# Editing a minibinder against a LAGLIDADG endonuclease

The starting design is a helical minibinder of 88 residues. Its target is a LAGLIDADG endonuclease from a sordariomycete fungus, possibly a single domain of that protein.

Target sequence: MQLKEHLTLEGLQKIINIKATLNFGLSEELQLMFPETIPVPRPLALNEGRETLEIPHSQWIAGFASAEGSFSVSLDKDIFKSLLFKITQHKIDEVLLTAIREYFNCGYCYLRKKENVIDFKTTKFSEINEIIIPFFINNPILGVKSLDFNDWCLVSEIVKKGEHKSEKGTLKIREIQRGMNRGRSKKIVS

Starting design: SREREERIVRNYLGNFIWLRRHGFERPAERVFDILIEAAREDRELAEAIRELLERAGGISFEEFARRYFSGDEELVERYVREFERALQ

A model of the two together, with the target as the first chain:
């Protein structure tokens, strides 16, 4: 009894085929194109509007989160304060950021009224170390932003070891943060 | 191996299509623009896009761009130009 048929290749293929018959479009073609790497999708809600958006798994959001996410190191008087992961969008897309917060199950959304934008933010170290970093390790980031992510991860390791409280750790974090802030070339020279 | 590029392309194009289906046009355009900008500087990524579109529906990049950006000929032309340059 312990083996569930929904985990079989045939069961997953049936789910993909049902989506193909309900939705004729390129998303169905993408799913059919890679049958060997079958995600475990949930059927989308039939009345899925912006108010009822549900993200079934990482594939449905990984591109957006990679494209729009930003990684920064916050210092207070040159002493480590926090890591920050942030996504900013126009307020009309609040439903999308709310869905992202629900998917990650961490962070919060904040409306900046003067700018008509909404931010998704997380600064809690446990959330960053246990949720955000693993997510982007499994969903690679394109371009110059990947360098910021790598530096961000280096700072996370210093903090994880408690070394951010030492003089050596503080200096290392400052050096990394300054490298991020000097502005990376708009092109990666490699 | 092209596994990394293929995963990236699946994530970005899949997410683009999903965002468009749900009416998030600006976020979708942003995702697509970032993918094409990266592909402009990364021939392996550009090839992965072309191969995925051929396998998914036997369509060219231009056919894909025209399907999703049909109301904006200048944008379509920019995407196509950047993509074709990346494949040189």
């Amino acid at each position: 009894m312990q083996l569930k048929e929904h985990l079989t290749l045939e069961g997953l293929q049936k789910i993909i085929n049902i989506k193909a018959t309900l939705n004729f479009g390129l998303s169905e073609e993408l799913q059919l194109m890679f049958p060997e790497t079958i995600p475990v999708p949930r059927p989308l809600a039939l009345n899925e509007g912006r108010e009822t958006l549900e993200i079934p798994h990482s594939q449905w959001i990984a591109g957006f989160a990679s494209a729009e996410g930003s990684f920064s190191v916050s210092l207070d008087k040159d002493i480590f304060k926090s890591l920050l992961f942030k996504i900013t969008q126009h307020k009309i897309d609040e439903v999308l950021l709310t869905a992202i917060r629900e998917y990650f199950n961490c962070g919060y959304c904040y409306l900046r009224k003067k700018e008509n934008v909404i931010d998704f933010k997380t600064t809690k170290f446990s959330e960053i170390n246990e949720i955000i970093i693993p997510f982007f390790i499994n969903n690679p980031i394109l371009g110059v932003k990947s360098l910021d992510f790598n530096d961000w991860c280096l700072v996370s390791e210093i903090v994880k070891k408690g070394e951010h409280k030492s003089e050596k750790g503080t200096l290392k974090i400052r050096e990394i943060q300054r490298g991020m802030n000097r502005g990376r070339s708009k092109k990666i020279v490699s | 191996s092209r596994e990394r590029e293929e995963r990236i392309v699946r994530n970005y194009l899949g997410n683009f299509i999903w965002l468009r289906r749900h009416g998030f046009e600006r976020p979708a355009e942003r995702v697509f623009d970032i993918l094409i900008e990266a592909a402009r500087e990364d021939r392996e990524l550009a090839e992965a896009i072309r191969e995925l579109l051929e396998r998914a529906g036997g369509i060219s990049f231009e056919e894909f761009a025209r399907r999703y950006f049909s109301g904006d000929e200048e944008l379509v032309e920019r995407y196509v130009r950047e993509f074709e340059r990346a494949l040189q």

All structures and binding changes here are computed, not measured.

Binder helix 1 lies along the target's Trp60 to Ser66, reaching target Leu142 at one end and Leu53 at the other. The following loop and helix 2 meet target Leu96, Asp93 and Glu68, while helix 3 rests near target Met33. Each candidate is made from, and compared with, the best design so far, called the parent sequence.

## 1. Binder positions 30 and 68

With tryptophan in place of Arg30 and glutamate in place of Tyr68, the binder likely ranks far below the parent sequence. Arg30 forms a salt bridge with target Glu68, which tryptophan cannot do, while Tyr68, in helix 4, has no steady contact. The lost charge pair is a plausible cause, but the candidate has no reliable pose and neither edit is tested alone.

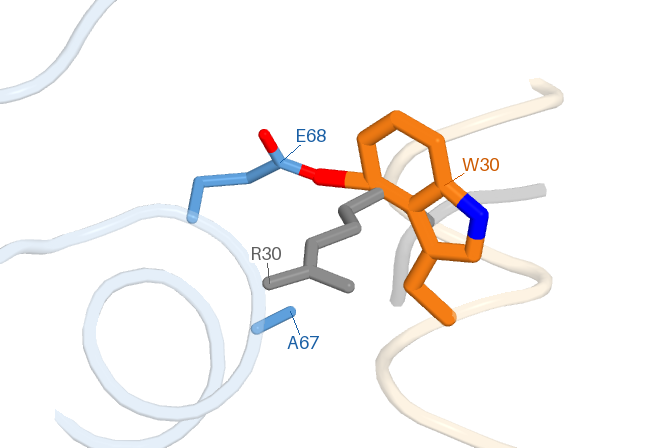
Tryptophan in place of Arg30 near target Ala67 and Glu68, with the old side chain gray, the new one orange and target residues blue. In every panel, a dashed line is a polar contact in that particular model; the text follows the consensus of the predictions, so the two can differ.

## 2. Binder positions 14 and 67

Valine in place of Gly14, with lysine in place of Arg67, improves predicted binding. Gly14, in helix 1, has no steady contact, whereas valine packs against target Leu26. Position 67 stays off the interface. The pose shifts, bringing binder Leu19 against target Trp60 and binder Phe24 against target Val95. Added hydrophobic packing may explain the gain, though the edits are not separated. Both enter the parent sequence.

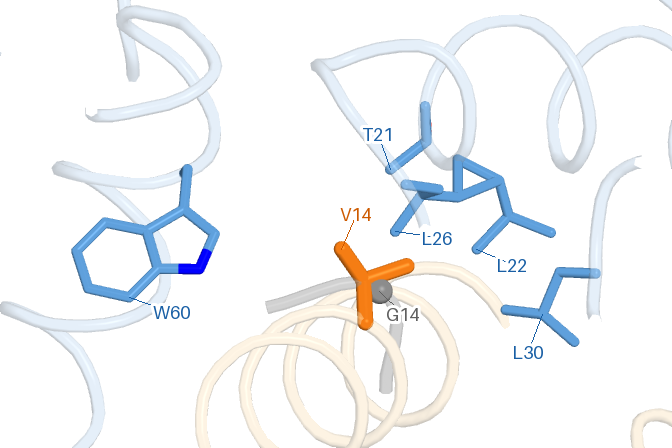
Valine in place of Gly14, with target Leu22, Leu26, Leu30 and Trp60.

## 3. Binder positions 19 and 21

The computed verdict on methionine in place of Leu19 and tyrosine in place of Arg21 is greatly reduced binding. Leu19 touches target Trp60, Phe64 and Leu96, but methionine keeps only Phe64. Tyrosine trades arginine's salt bridge with target Glu28 for packing on target Arg42 and Pro43. Either loss could matter, and both helix 1 edits are dropped.

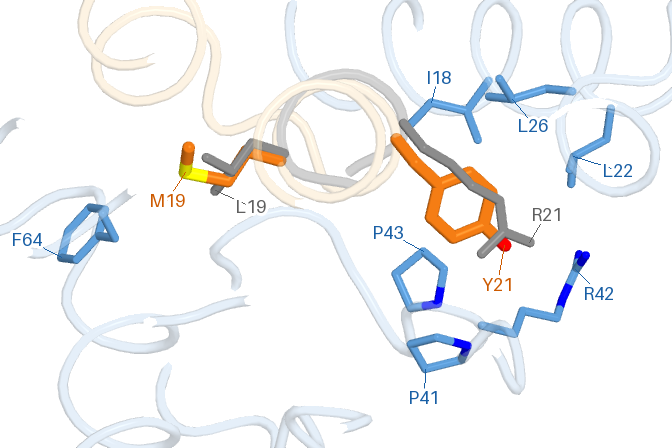
Methionine in place of Leu19 and tyrosine in place of Arg21 near target Arg42, Pro43 and Phe64, with the old binder laid onto the new pose.

## 4. Binder positions 5 and 56

With leucine in place of Glu5 and lysine in place of Ala56, the modelled association is much weaker than that of the parent sequence. Position 5 makes no steady contact either way. Ala56, in helix 3, rests on target Phe34, while lysine only grazes target Met33. A long, charged side chain may suit this nonpolar patch poorly, but its effect is not isolated.

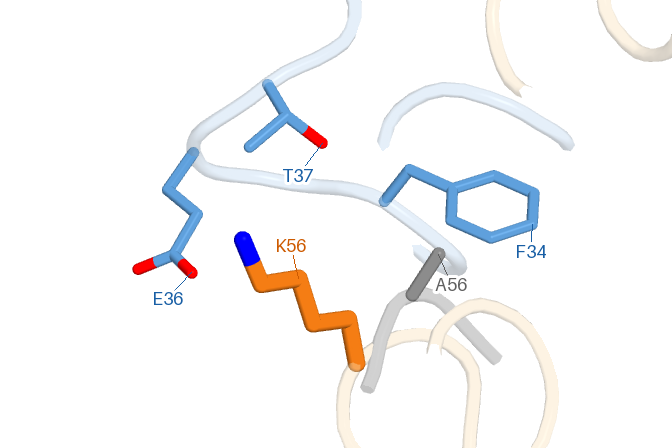
Lysine in place of Ala56 near target Phe34, Glu36 and Thr37, with the old binder laid onto the new pose.

## 5. Binder position 8

Arginine in place of Ile8 moves predicted binding upward. Isoleucine, early in helix 1, packs on target Leu142. Arginine keeps that contact and extends to target Gly143, while binder Arg7 also settles against Leu142. The long aliphatic stem of arginine probably preserves the packing while adding reach. This edit joins the parent sequence.

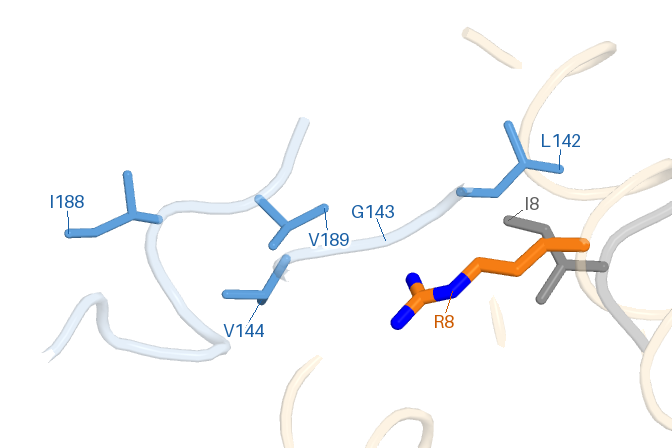
Arginine in place of Ile8, with target Leu142, Gly143 and Val144.

## 6. Binder positions 18 and 57

Phenylalanine in place of Trp18, with leucine in place of Gly57, is expected to make the binder hold the target far less well. Trp18, in helix 1, spans target Leu53, Pro56, Trp60 and Leu96, and the smaller ring keeps only Leu53 and Trp60. Leucine firms up a marginal contact with target Met33. Poorer filling of the hydrophobic patch may be responsible, although this pair cannot establish that.

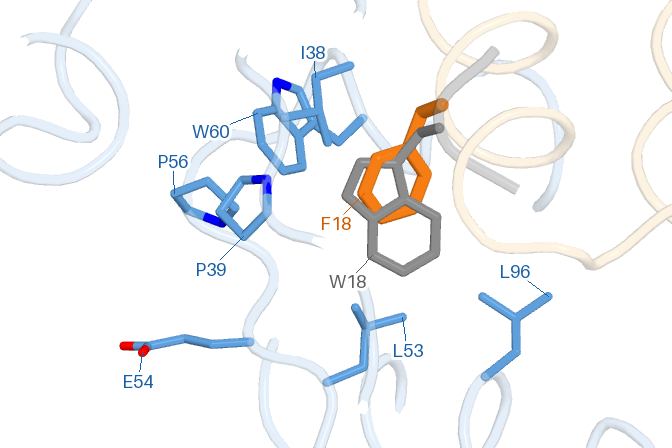
Phenylalanine in place of Trp18, with target Leu53, Pro56, Trp60 and Leu96.

## 7. Binder positions 15 and 21

With serine in place of Asn15 and glutamate in place of Arg21, the binder likely ranks alongside the parent sequence. Asn15, in helix 1, hydrogen-bonds to the backbone of target Trp60 and Phe64. Serine keeps those bonds, which may explain the tolerance. Arg21 now only brushes the target, and glutamate gains a hydrogen bond to target Ser27 but lies near the like charge of target Glu29. Neither edit is kept.

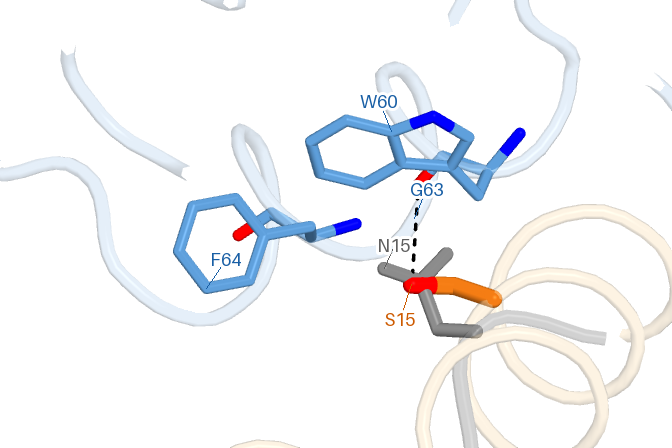
Serine in place of Asn15, with target Trp60, Gly63 and Phe64.

## 8. Binder position 18

Phenylalanine in place of Trp18, on its own, sharply reduces predicted binding. The ring retains target Leu53, Pro56 and Trp60 but again loses Leu96. This edit is therefore enough to produce a loss like that of candidate 6, and the patch appears to need the larger indole ring.

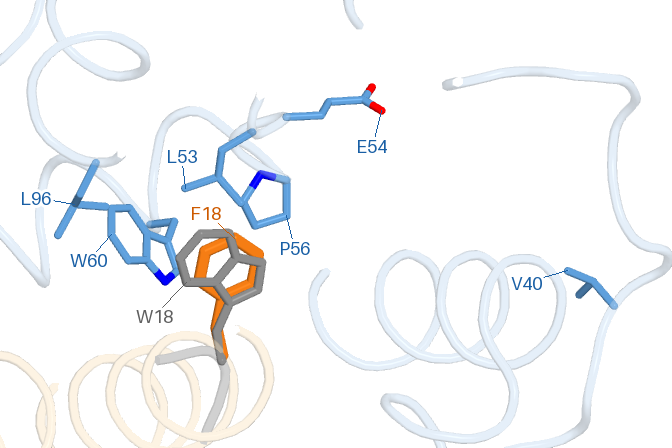
Phenylalanine in place of Trp18, with target Val40, Leu53, Pro56, Trp60 and Leu96.

## 9. Binder position 34

The computed verdict on serine in place of Ile34 is essentially unchanged binding. Both side chains touch target Ala67 from helix 2, so this contact seems not to need a large hydrophobic group. The parent sequence keeps isoleucine.

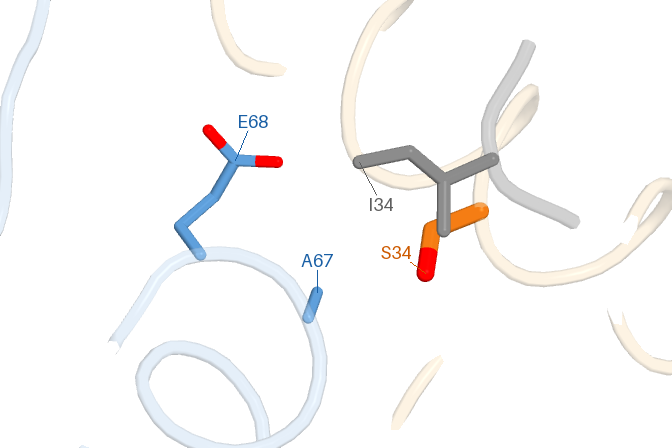
Serine in place of Ile34, with target Ala67 and Glu68.

## 10. Binder positions 7 and 8

With lysine in place of Arg7 and isoleucine in place of Arg8, the modelled interaction is far weaker than in the parent sequence. Lysine leaves target Leu142 to hydrogen-bond with the backbone of target Asn138. Isoleucine packs on target Pro140 and Leu142 but misses Gly143. The result agrees with candidate 5 in favoring arginine at position 8, although lysine may share the responsibility.

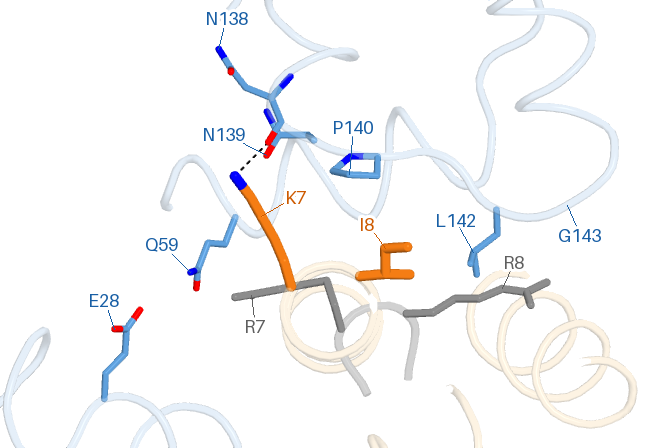
Lysine in place of Arg7 and isoleucine in place of Arg8, with target Asn138, Pro140, Leu142 and Gly143.

## 11. Binder positions 5 and 26

Valine in place of both Glu5 and Arg26 sends predicted binding steeply downward. Position 5 still has no steady contact. Arg26, in helix 2, packs against target His90, and the shorter valine loses that contact. Lost reach is one explanation, but candidate 4 also replaces Glu5 and fares poorly, so an indirect effect there remains possible.

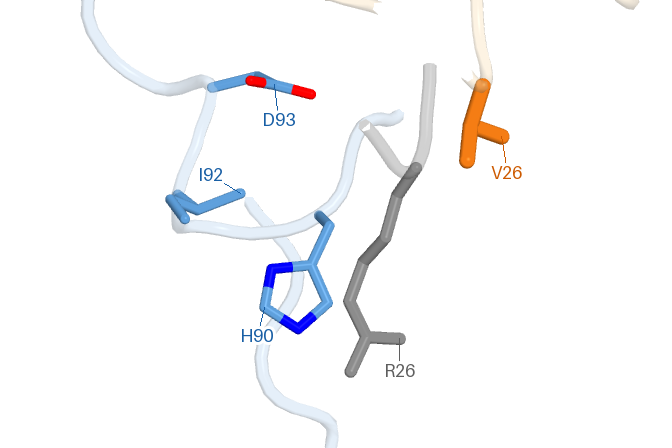
Valine in place of Arg26, with target His90, Ile92 and Asp93.

## 12. Binder position 22

Leucine in place of His22 is expected to make the design a much poorer binder. Histidine, at the end of helix 1, packs on target Leu53, whereas leucine only skims Leu53 and target Asn23. Binder Trp18 also loses target Leu96 as the pose shifts. The flat ring may fit this site better than a branched side chain, even a more hydrophobic one.

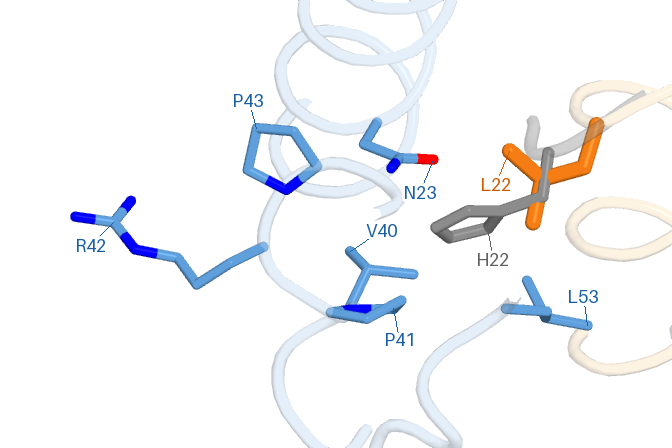
Leucine in place of His22, with target Asn23, Pro43 and Leu53.

## 13. Binder positions 10 and 52

With tryptophan in place of Arg10 and proline in place of Leu52, the binder likely ranks below the parent sequence. Arg10 packs on target Glu28 and Leu52 on target Leu32, and neither replacement makes steady contact. Proline, lacking a backbone NH, may also disturb helix 3, but the two effects cannot be separated.

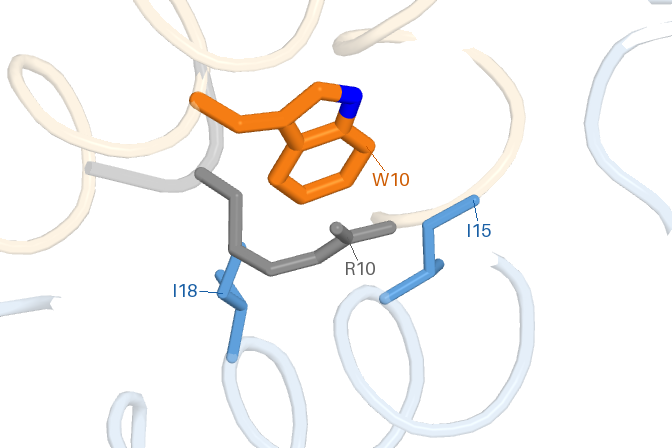
Tryptophan in place of Arg10, with target Ile15 and Ile18 and the old binder laid onto the new pose.

## 14. Binder position 55

Tyrosine in place of Arg55 does essentially nothing to predicted binding. Neither residue engages the target steadily from helix 3. Binder Leu52 and Ala56 leave target Leu32 without evident cost, suggesting that those contacts contribute little. The parent sequence stands.

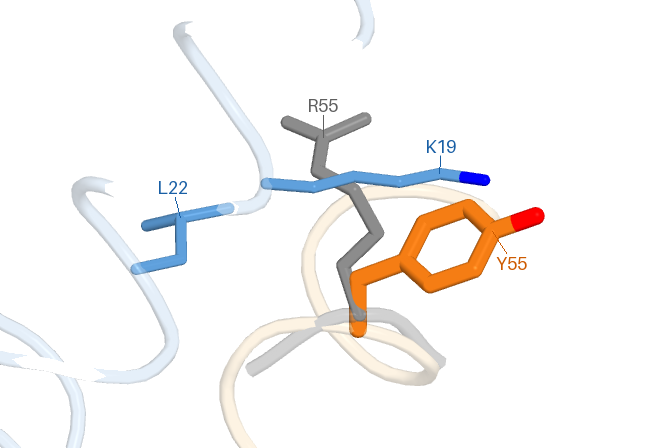
Tyrosine in place of Arg55, with target Lys19 and Leu22 and the old binder laid onto the new pose.

## 15. Binder positions 10 and 56

The computed verdict on asparagine in place of Arg10 and valine in place of Ala56 is little change in binding. Position 10 moves from target Glu28 to Leu26, and position 56 from target Leu32 to Leu30. This edge of the interface seems adaptable, with valine preserving a small nonpolar contact. Neither edit is carried forward.

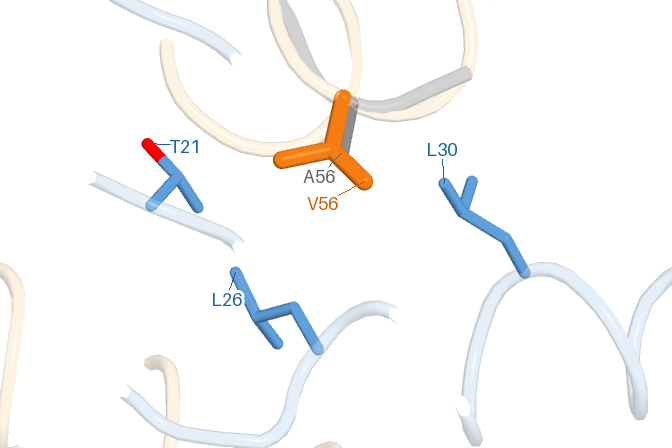
Valine in place of Ala56 near target Thr21, Leu26 and Leu30, with the old binder laid onto the new pose.

## 16. Binder positions 15 and 41

With leucine in place of Asn15 and aspartate in place of Glu41, the predicted association is far weaker, and no dependable pose emerges. Unlike asparagine or serine, leucine has no side-chain group to hydrogen-bond with the backbone of target Trp60 and Phe64. This is a plausible cause, though shortening Glu41, which touches target Lys187 from helix 2, could contribute.

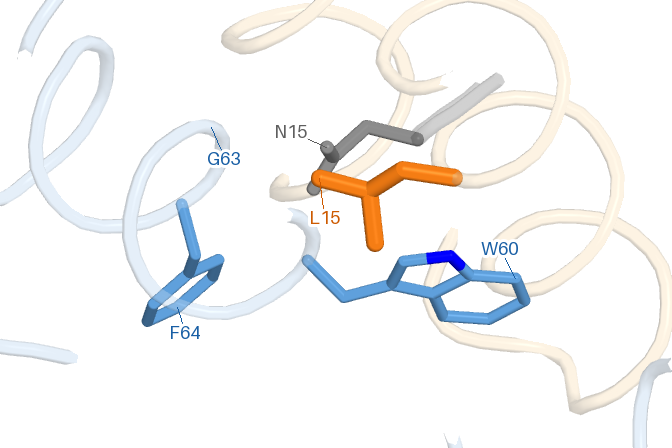
Leucine in place of Asn15, with target Trp60, Gly63 and Phe64.

## 17. Binder position 27

Threonine in place of Pro27 lowers predicted binding sharply. Proline, near the start of helix 2, packs against target Asp93 and Leu96. Its rigid ring may both supply that surface and shape the turn from helix 1. The candidate cannot be placed confidently on the target, so this remains an inference.

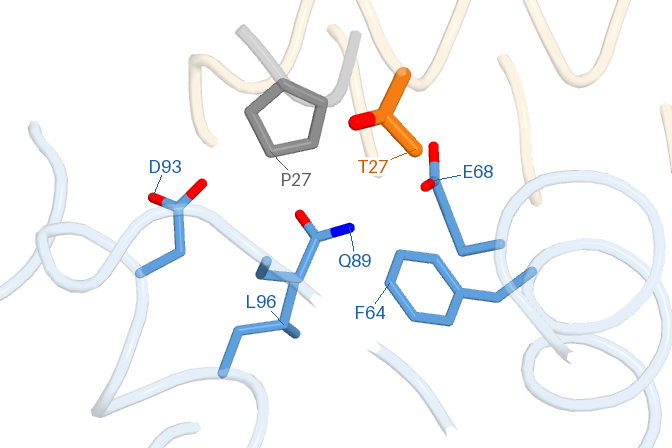
Threonine in place of Pro27, with target Phe64, Asp93 and Leu96.

## 18. Binder positions 24 and 30

Valine in place of Phe24, with glutamine in place of Arg30, is expected to make binding far worse. From the loop, Phe24 reaches target Pro43, Leu53, Asp93, Val95 and Leu96, a spread valine is probably too small to cover. Neutral glutamine cannot preserve the salt bridge to target Glu68. No reliable pose results, and either edit could be responsible.

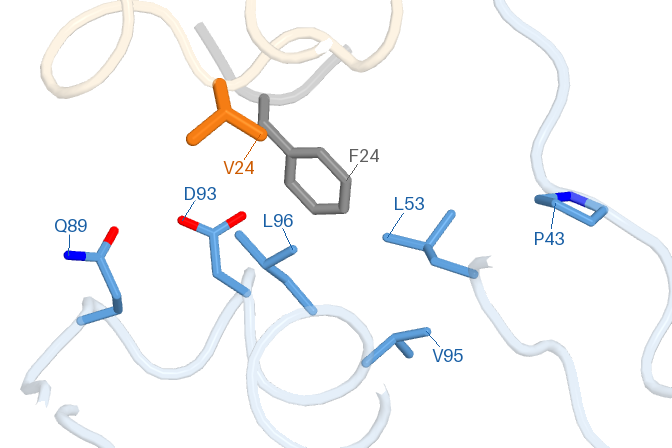
Valine in place of Phe24, with target Pro43, Leu53, Asp93, Val95 and Leu96.

## What the predictions favor

The best design is candidate 5, with arginine in place of Ile8, valine in place of Gly14 and lysine in place of Arg67. Its interface is modelled with confidence, and its predicted binding is far better than that of the starting design.

Final design: SREREERRVRNYLVNFIWLRRHGFERPAERVFDILIEAAREDRELAEAIRELLERAGGISFEEFARKYFSGDEELVERYVREFERALQ

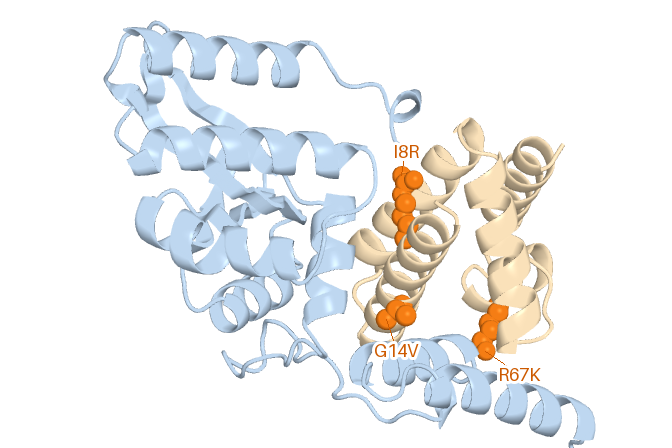
The whole final complex, with the target pale blue, the binder pale orange and side chains that differ from the start as orange spheres.

The predictions favor close packing over the target's Leu53, Trp60, Phe64 and Leu96. Single edits support the binder's large aromatic Trp18, flat His22 and rigid Pro27 around this patch, and its long Arg8 against target Leu142 and Gly143.

Paired edits give less certain support for the binder's hydrophobic Val14, Leu19 and Phe24, a long Arg26 beside target His90, and a positive Arg30 opposite target Glu68. They also favor a small hydrogen-bonding side chain at binder position 15, facing the target backbone. Binder positions 34 and 55 appear tolerant, as do 10 and 56 for modest substitutions.

The changes to avoid, on these predictions, are shrinking the binder's aromatic side chains, replacing His22 with leucine or Pro27 with threonine, and probably removing the hydrogen bonds at position 15 or the charge at position 30.